# Side-chain swaps in an antibody Fv against Glutaredoxin 2

Our starting design is an antibody Fv modelled against Glutaredoxin 2. Its VH loops lie along a target helix and the neighbouring strands, while VL reaches toward the target's C-terminal end.

The target sequence: MTRITLISRGGCHLCEVAEQTLDRIAPGDWTRVDVDSSVELQRDYDDRVPVILLDGREHGYWRVEEARLLRDLARQPGEPHL

The starting design: VH: QVQLVQSGAEVKKPGSSVKVSCKASGGSFSTAPMHWVRQAPGQGLEYLGYIFSLVDLKNYNEKFKGRVTITADKSTSTAYMELSSLRSEDTAVYYCARDKGPQDFYALAYWGQGTMVTVSS VL: DVVMTQSPLSLPVTLGQPASISCRSSQSVVDSDGNSYLYWFQQRPGQSPRRLIYKASNRDSGVPDRFSGSGSGTDFTLKISRVEAEDVGVYYCMQAFKFPFTFGQGTKLEIK

Backbone model:
Amino acid sequence: MTRITLISRGGCHLCEVAEQTLDRIAPGDWTRVDVDSSVELQRDYDDRVPVILLDGREHGYWRVEEARLLRDLARQPGEPHL
Amino acid sequence: QVQLVQSGAEVKKPGSSVKVSCKASGGSFSTAPMHWVRQAPGQGLEYLGYIFSLVDLKNYNEKFKGRVTITADKSTSTAYMELSSLRSEDTAVYYCARDKGPQDFYALAYWGQGTMVTVSS
Amino acid sequence: DVVMTQSPLSLPVTLGQPASISCRSSQSVVDSDGNSYLYWFQQRPGQSPRRLIYKASNRDSGVPDRFSGSGSGTDFTLKISRVEAEDVGVYYCMQAFKFPFTFGQGTKLEIK
């Protein structure tokens, strides 16, 4: 189970940049979800893609906040975000 | 608009199991966590755990680890909580609760009507 | 676990008067994003809990404006500016910062 989920869309420049960033800083620890794969995802996310979830909680959207994400990844799942 | 309808009251013997269902309508099912909370008669609220189907994430309060199982069926928009090895101390009203959506996770915005589970010999 | 301590546990109030309920956490429930992961619920007699306040100070839709939440860090307060008969019930704070999520003991509000 990967700790990071990226809710993404094909043909979206910001989404492509986010995917490239995650491949660099968290290789093998993220999963892509296509926002267009269901009506629920479109309803909840379509105006904010790409959306980054860390351990099931929204971490950011539009871009990966690298320094903050790397700091938060150093903590165990379920620890406070500081 | 979001509604959570739970299964009916149950009377169980010690040592048996109970499975409570929670059917959701309106809003997001798989993209928002579903929580389970219980309340013993005359007592406060006690958190059991959650399921977040989008990311295949489940968390159980350590107090109940090994006895509680939380599952979901996306095709029927129904979540389930199963508690095994029942004791009299497990007599309580069991609630499901659901978050509002992406910017309001882990916040228990909507609640079911509750399911009374009575454990007696 | 984060321990949530409410005071008072029993709160008799004269109709039309203000009420104030304190909730203290055993550690900070404020994240690096500045949000306080602190929530208030009302449970009327015989009913399910209902969320009133999310993230310490934000009123849910349909919650009367006589309810307000405040506080930060470890100390939080729920206020009712003018208590009405329909406000009878038990009030709980909850933190959702660190798993497992935990509730206060509850404050029973009664009209005297």

Every structure and every change in binding described here is a computed prediction, not a measurement. Numbering is sequential along each chain. Binder residues are marked VH or VL, and unmarked residues belong to the target.

In CDR-H1, VH residues 27 to 31 hydrogen-bond to Glu40, Arg43 and Asp44 on the target helix. VH Phe52 rests on Leu53 and Gly56, VH Leu54 on Leu41, and VH Pro102 on Asp44 and Tyr45. Both chains meet Arg57. Each trial makes one swap in the best design so far, which we call the reference.

## 1. VH p.Thr31Leu

VH Thr31 lies against Leu41 and hydrogen-bonds to Asp44. Which direction does the predicted affinity move with p.Thr31Leu? Sharply downward.

The variant cannot be placed reliably on the target. Leucine is larger and has no hydroxyl, so it probably crowds the helix while forfeiting the hydrogen bond. The starting design remains the reference.

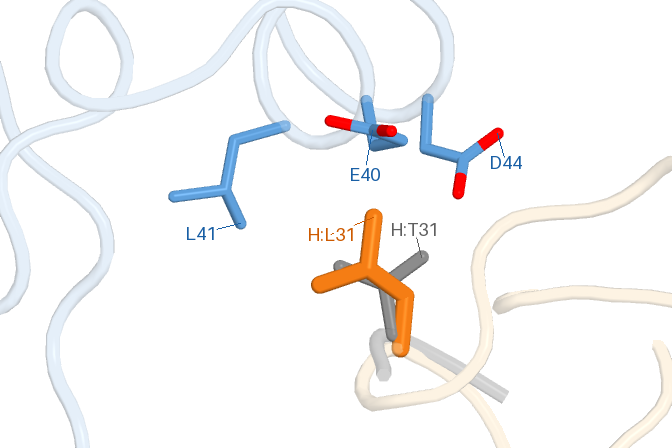
VH p.Thr31Leu, with the old side chain gray, the new one orange, and target Glu40, Leu41 and Asp44 blue. Only one of the repeated predictions is pictured each time, with dashes for its possible hydrogen bonds; some don't hold up in repeat predictions, and the text doesn't count them.

## 2. VH p.Pro102Tyr

In CDR-H3, VH Pro102 sits against Asp44 and Tyr45. Does p.Pro102Tyr confer improved recognition of the target? No, predicted recognition worsens greatly.

No dependable binding geometry emerges. Proline is compact and restrains its loop, so tyrosine may both loosen CDR-H3 and overfill the space beside the helix. We keep proline.

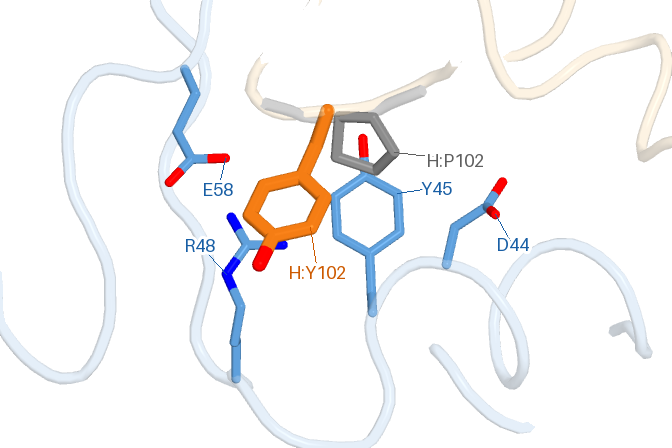
VH p.Pro102Tyr laid onto the reference pose, with target Asp44, Tyr45, Arg48 and Glu58.

## 3. VH p.Ser28Gly

VH Ser28 hydrogen-bonds to Arg43 and Asp44. Should we consider the p.Ser28Gly variant a downgrade from the reference? Yes, a predicted downgrade.

Its position on the target is uncertain. Glycine removes the hydroxyl and frees the backbone, and either change could weaken the hold of CDR-H1. Serine stays.

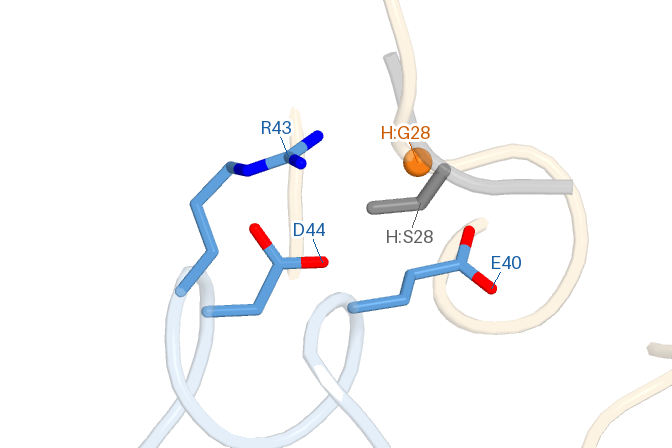
VH p.Ser28Gly beside target Glu40, Arg43 and Asp44.

## 4. VH p.Pro33Asn

VH Pro33, in CDR-H1, has no lasting contact with the target. If p.Pro33Asn were the only difference from the reference, would binding remain the same? No, it is predicted to increase.

Asparagine finds no consistent partner either, but other contacts change. VH Leu57 now meets Asp55, and VH Phe105 meets Gly56 and Arg57. Meanwhile VH Thr31 leaves Leu41, VH Gln103 leaves Arg48, and VH Tyr106 loses its hydrogen bond to the Gly56 backbone. The benefit seems indirect, perhaps because removing proline lets the loops resettle. We carry this swap forward.

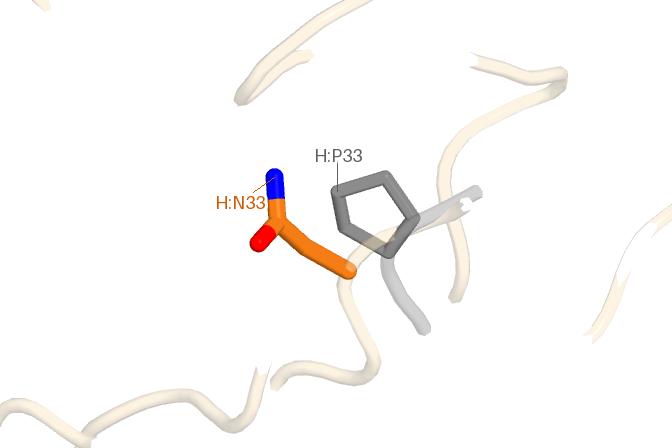
VH p.Pro33Asn, with no target residue near enough to draw.

## 5. VH p.Thr31Leu

In the new reference, VH Thr31 hydrogen-bonds to Asp44 and leans on Tyr45. Which way does the predicted affinity move with p.Thr31Leu in this setting? Steeply downward.

Again there is no trustworthy model of the complex. The same result in two backgrounds suggests a local cause, a bulky nonpolar group where a small polar one fits. The reference is unchanged.

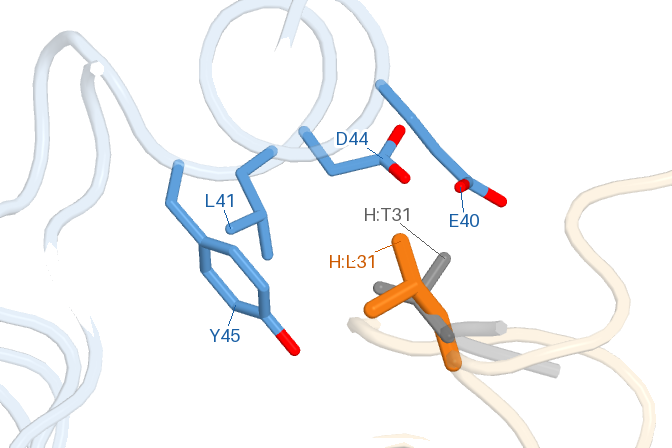
VH p.Thr31Leu with target Glu40, Leu41, Asp44 and Tyr45.

## 6. VH p.Phe29Tyr

VH Phe29 hydrogen-bonds to Glu40 through its own backbone. Does p.Phe29Tyr improve recognition? No, modelled recognition worsens.

The backbone bond survives, but the Fv shifts. VH Ser28 gains contact with Glu40 and VH Leu54 with Val33, while VH Phe105 loses Gly56 and Arg57. The added hydroxyl may disturb how the ring supports its own loop. We retain phenylalanine.

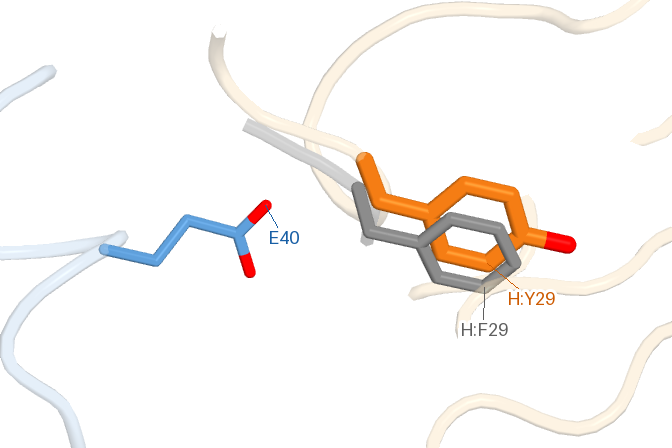
VH p.Phe29Tyr next to target Glu40.

## 7. VH p.Ser28Gly

VH Ser28 now hydrogen-bonds to Asp44 alone. We would like to know whether p.Ser28Gly counts as a downgrade from this reference: does it? Yes, a large predicted downgrade.

The variant has no clear placement on the target. As before, the missing hydroxyl and a looser backbone are plausible causes, and serine is kept.

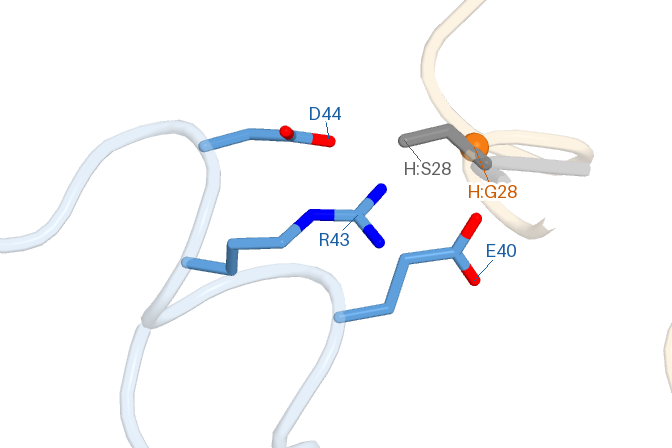
VH p.Ser28Gly with target Glu40, Arg43 and Asp44.

## 8. VH p.Thr31Val

Return to VH Thr31, bonded to Asp44 and touching Tyr45. With p.Thr31Val as the only difference, would binding remain the same? No, it is expected to decrease.

Valine keeps the Tyr45 contact but loses the hydrogen bond. Elsewhere, VH Pro102 leaves Asp44 and VL Tyr37 leaves Arg57, while new VH contacts reach Glu40, Pro77 and Gly78. Since valine nearly matches threonine in shape, the hydroxyl probably matters in itself, with bulk explaining leucine's heavier penalty. Threonine stays.

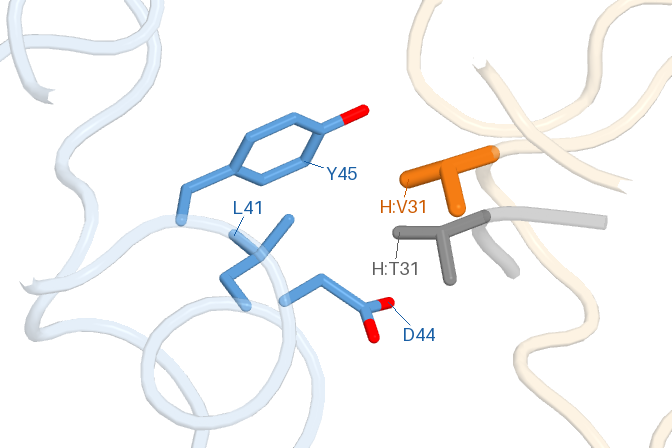
VH p.Thr31Val beside target Leu41, Asp44 and Tyr45.

## 9. VH p.Leu54Trp

In CDR-H2, VH Leu54 makes a hydrophobic contact with Leu41. In which direction does p.Leu54Trp move the computed affinity? Far downward.

The model settles on no convincing arrangement. Tryptophan is hydrophobic too, but its broad, rigid ring is probably too large for this patch between helix and strand. We keep leucine.

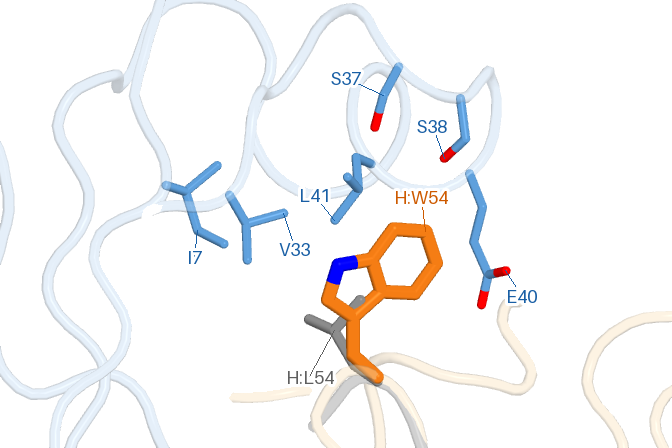
VH p.Leu54Trp among target Ile7, Val33, Glu40 and Leu41.

## 10. VH p.Leu57Phe

Further along CDR-H2, VH Leu57 touches Asp55. Does p.Leu57Phe confer better recognition? No; predicted recognition is essentially unaffected.

The ring reaches Met1, Arg3 and Pro77 as well as Asp55. Among other changes, VH Tyr50 gains a hydrogen bond to the Asp55 backbone and VH Phe105 loses Gly56. Wider contact with these target loops brings no evident benefit, perhaps because it is shallow. The reference stands.

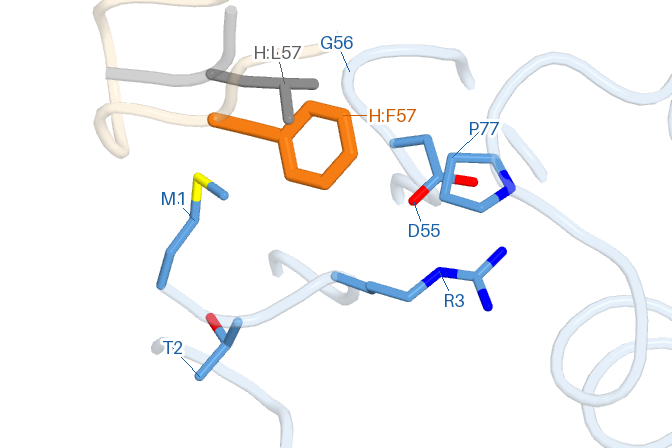
VH p.Leu57Phe with target Met1, Arg3, Asp55 and Pro77.

## 11. VH p.Phe105Ala

VH Phe105, in CDR-H3, lies over Gly56 and Arg57. Should p.Phe105Ala be considered a downgrade? No, a predicted upgrade.

Alanine still touches Arg57, and the Fv repositions. VH Asn33 and VH Tyr50 now hydrogen-bond to the backbones of Gly56 and Asp55, respectively. VH Ser28 meets Glu40, while VL Phe97 leaves Pro80. Removing the ring plausibly lets polar groups approach this target turn. The variant becomes the reference.

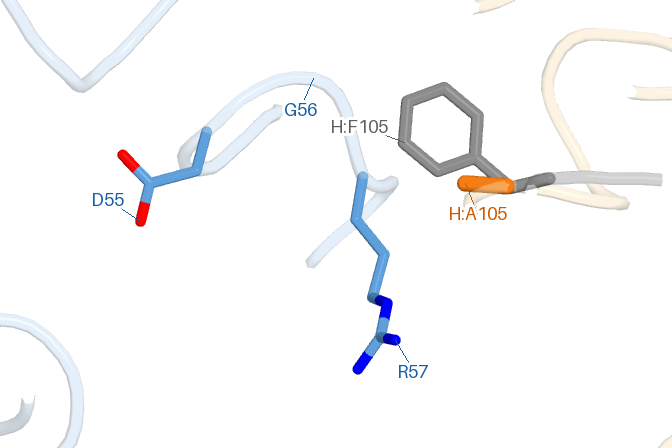
VH p.Phe105Ala beside target Asp55, Gly56 and Arg57.

## 12. VH p.Lys100Ser

VH Lys100, also in CDR-H3, has no regular partner on the target. If only p.Lys100Ser were changed, would binding remain the same? Yes, predicted binding stays about level.

Serine does not engage the target either, so length and charge seem to matter little here. The swap is not carried forward.

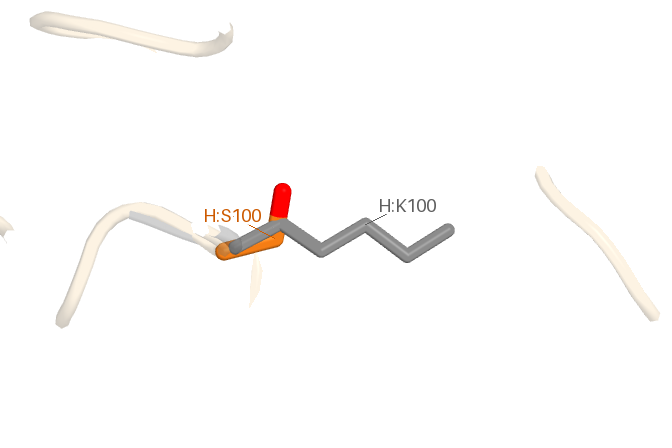
VH p.Lys100Ser, with no target residue within drawing distance.

## 13. VL p.Tyr37Asp

In CDR-L1, VL Tyr37 rests against Arg57. Which direction does the predicted affinity move with p.Tyr37Asp? Upward.

Aspartate forms a salt bridge with Arg57, the likely source of the gain. It may also soften repulsion from VL Lys55, now close to that arginine. VH Asn33 moves its hydrogen bond to the Asp55 backbone while touching Gly56, and VH Tyr50 and VH Tyr106 lose their bonds to Asp55. We adopt the swap.

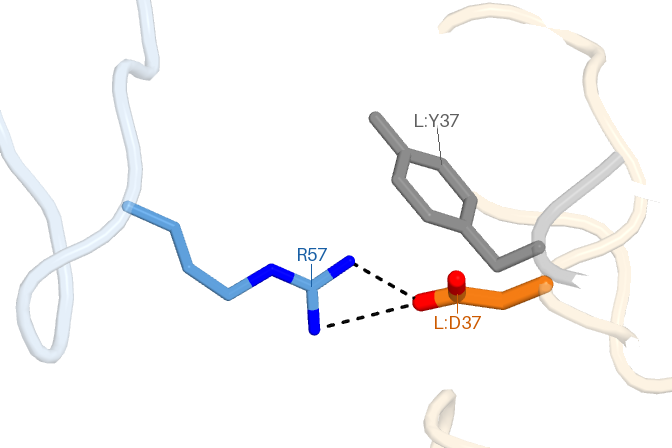
VL p.Tyr37Asp next to target Arg57.

## 14. VL p.Lys98Tyr

VL Lys98, in CDR-L3, only grazes Gln76. Does p.Lys98Tyr improve recognition? No; computed recognition is much the same.

Tyrosine just brushes Arg75. VH Tyr60 loses a contact with His81 and VL Ser32 a hydrogen bond to Arg68, and the contacts do not explain why these losses cost so little. Lysine stays.

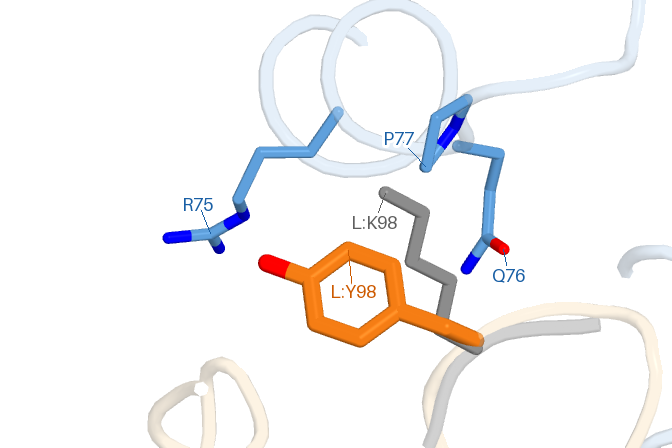
VL p.Lys98Tyr with target Arg75, Gln76 and Pro77.

## 15. VL p.Phe97Leu

VL Phe97 now lies against Arg75 and also bonds to it through its own backbone. Is the p.Phe97Leu variant a downgrade? No, the prediction is essentially a lateral move.

Leucine keeps the packing without the hydrogen bond, and VH Tyr60 again leaves His81. An aliphatic side chain apparently serves about as well as the ring. The reference keeps phenylalanine.

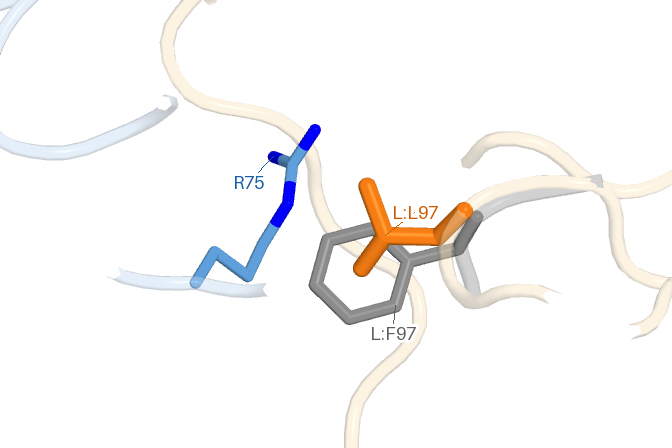
VL p.Phe97Leu beside target Arg75.

## 16. VL p.Ser32Arg

In CDR-L1, VL Ser32 nestles against Arg68 and hydrogen-bonds to both Arg68 and Asp72. If p.Ser32Arg were the only difference, would binding remain the same? No, it is predicted to fall greatly.

The hydrogen bonds disappear, and the new arginine presses against Arg68 and Arg71 on the target's last helix. VH Asn33 also loses Asp55 and Gly56. Repulsion between positive charges, compounded by bulk, is the likely cause. We keep serine.

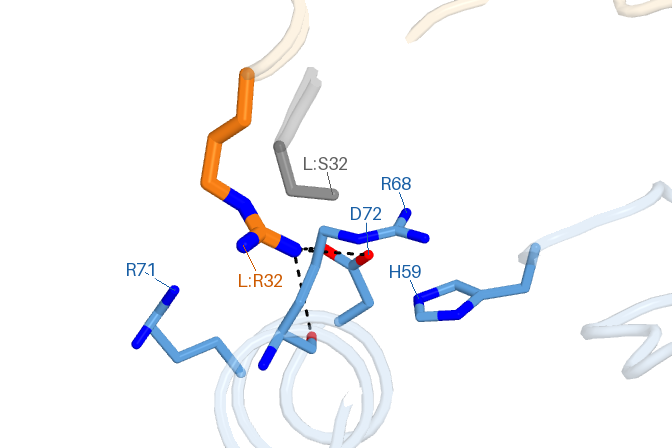
VL p.Ser32Arg among target His59, Arg68, Arg71 and Asp72.

## 17. VL p.Ala96Tyr

In CDR-L3, the backbone of VL Ala96 hydrogen-bonds to Arg57. Which way does the predicted affinity move with p.Ala96Tyr? Upward.

Tyrosine preserves that bond and adds packing against Arg57, although VH Tyr60 leaves His81. Aromatic rings pair well with arginine's flat, charged end, which may account for the gain. This swap joins the reference.

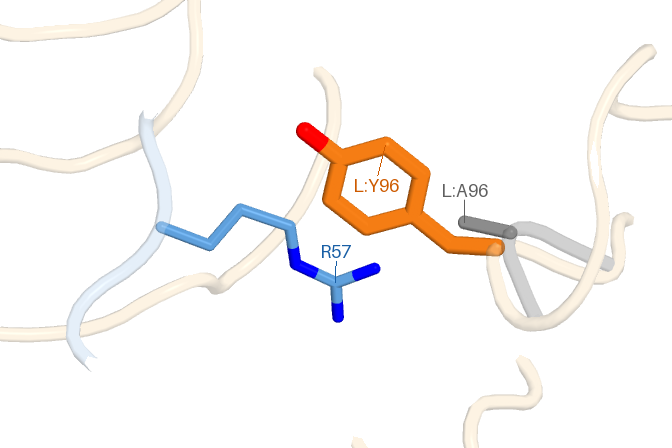
VL p.Ala96Tyr next to target Arg57.

## What does this target want from a binder?

The best design overall combines VH p.Pro33Asn, VH p.Phe105Ala, VL p.Tyr37Asp and VL p.Ala96Tyr. It is predicted to bind far better than the start, and its interface is modelled with confidence.

Its sequence: VH: QVQLVQSGAEVKKPGSSVKVSCKASGGSFSTANMHWVRQAPGQGLEYLGYIFSLVDLKNYNEKFKGRVTITADKSTSTAYMELSSLRSEDTAVYYCARDKGPQDAYALAYWGQGTMVTVSS VL: DVVMTQSPLSLPVTLGQPASISCRSSQSVVDSDGNSDLYWFQQRPGQSPRRLIYKASNRDSGVPDRFSGSGSGTDFTLKISRVEAEDVGVYYCMQYFKFPFTFGQGTKLEIK

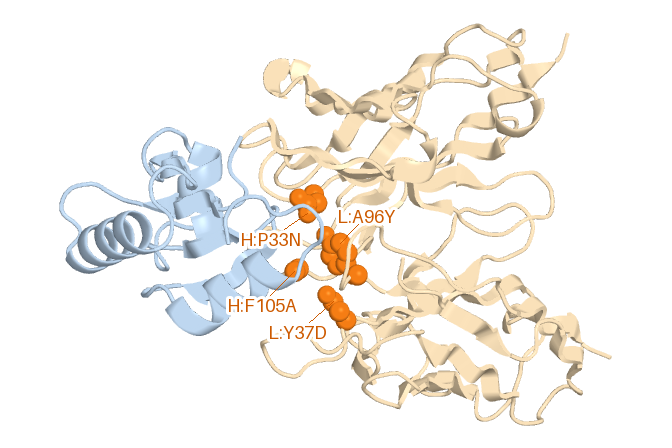
The whole final complex, with the target pale blue, the binder pale orange, and side chains that differ from the start as orange spheres.

Along the helix bearing Glu40 and Asp44, the predictions favor small hydroxyl side chains, serine at VH 28 and threonine at VH 31. These are supported by phenylalanine at VH 29, leucine at VH 54 and proline at VH 102. At the Asp55 and Gly56 turn, they favor asparagine at VH 33 and a small residue, alanine, at VH 105, which seems to open access to the target backbone.

Around Arg57, they favor a negative charge at VL 37 and an aromatic ring at VL 96. Arg68 is met by a small polar serine at VL 32 and a salt bridge from VL Asp33, a position not varied here. VH 57, VH 100, VL 97 and VL 98 each tolerate the one alternative tried, without gain.

The predictions argue against removing the hydroxyls that face Asp44, adding bulk at VH 29, 31, 54 or 102, and pointing a positive side chain toward Arg68 and Arg71.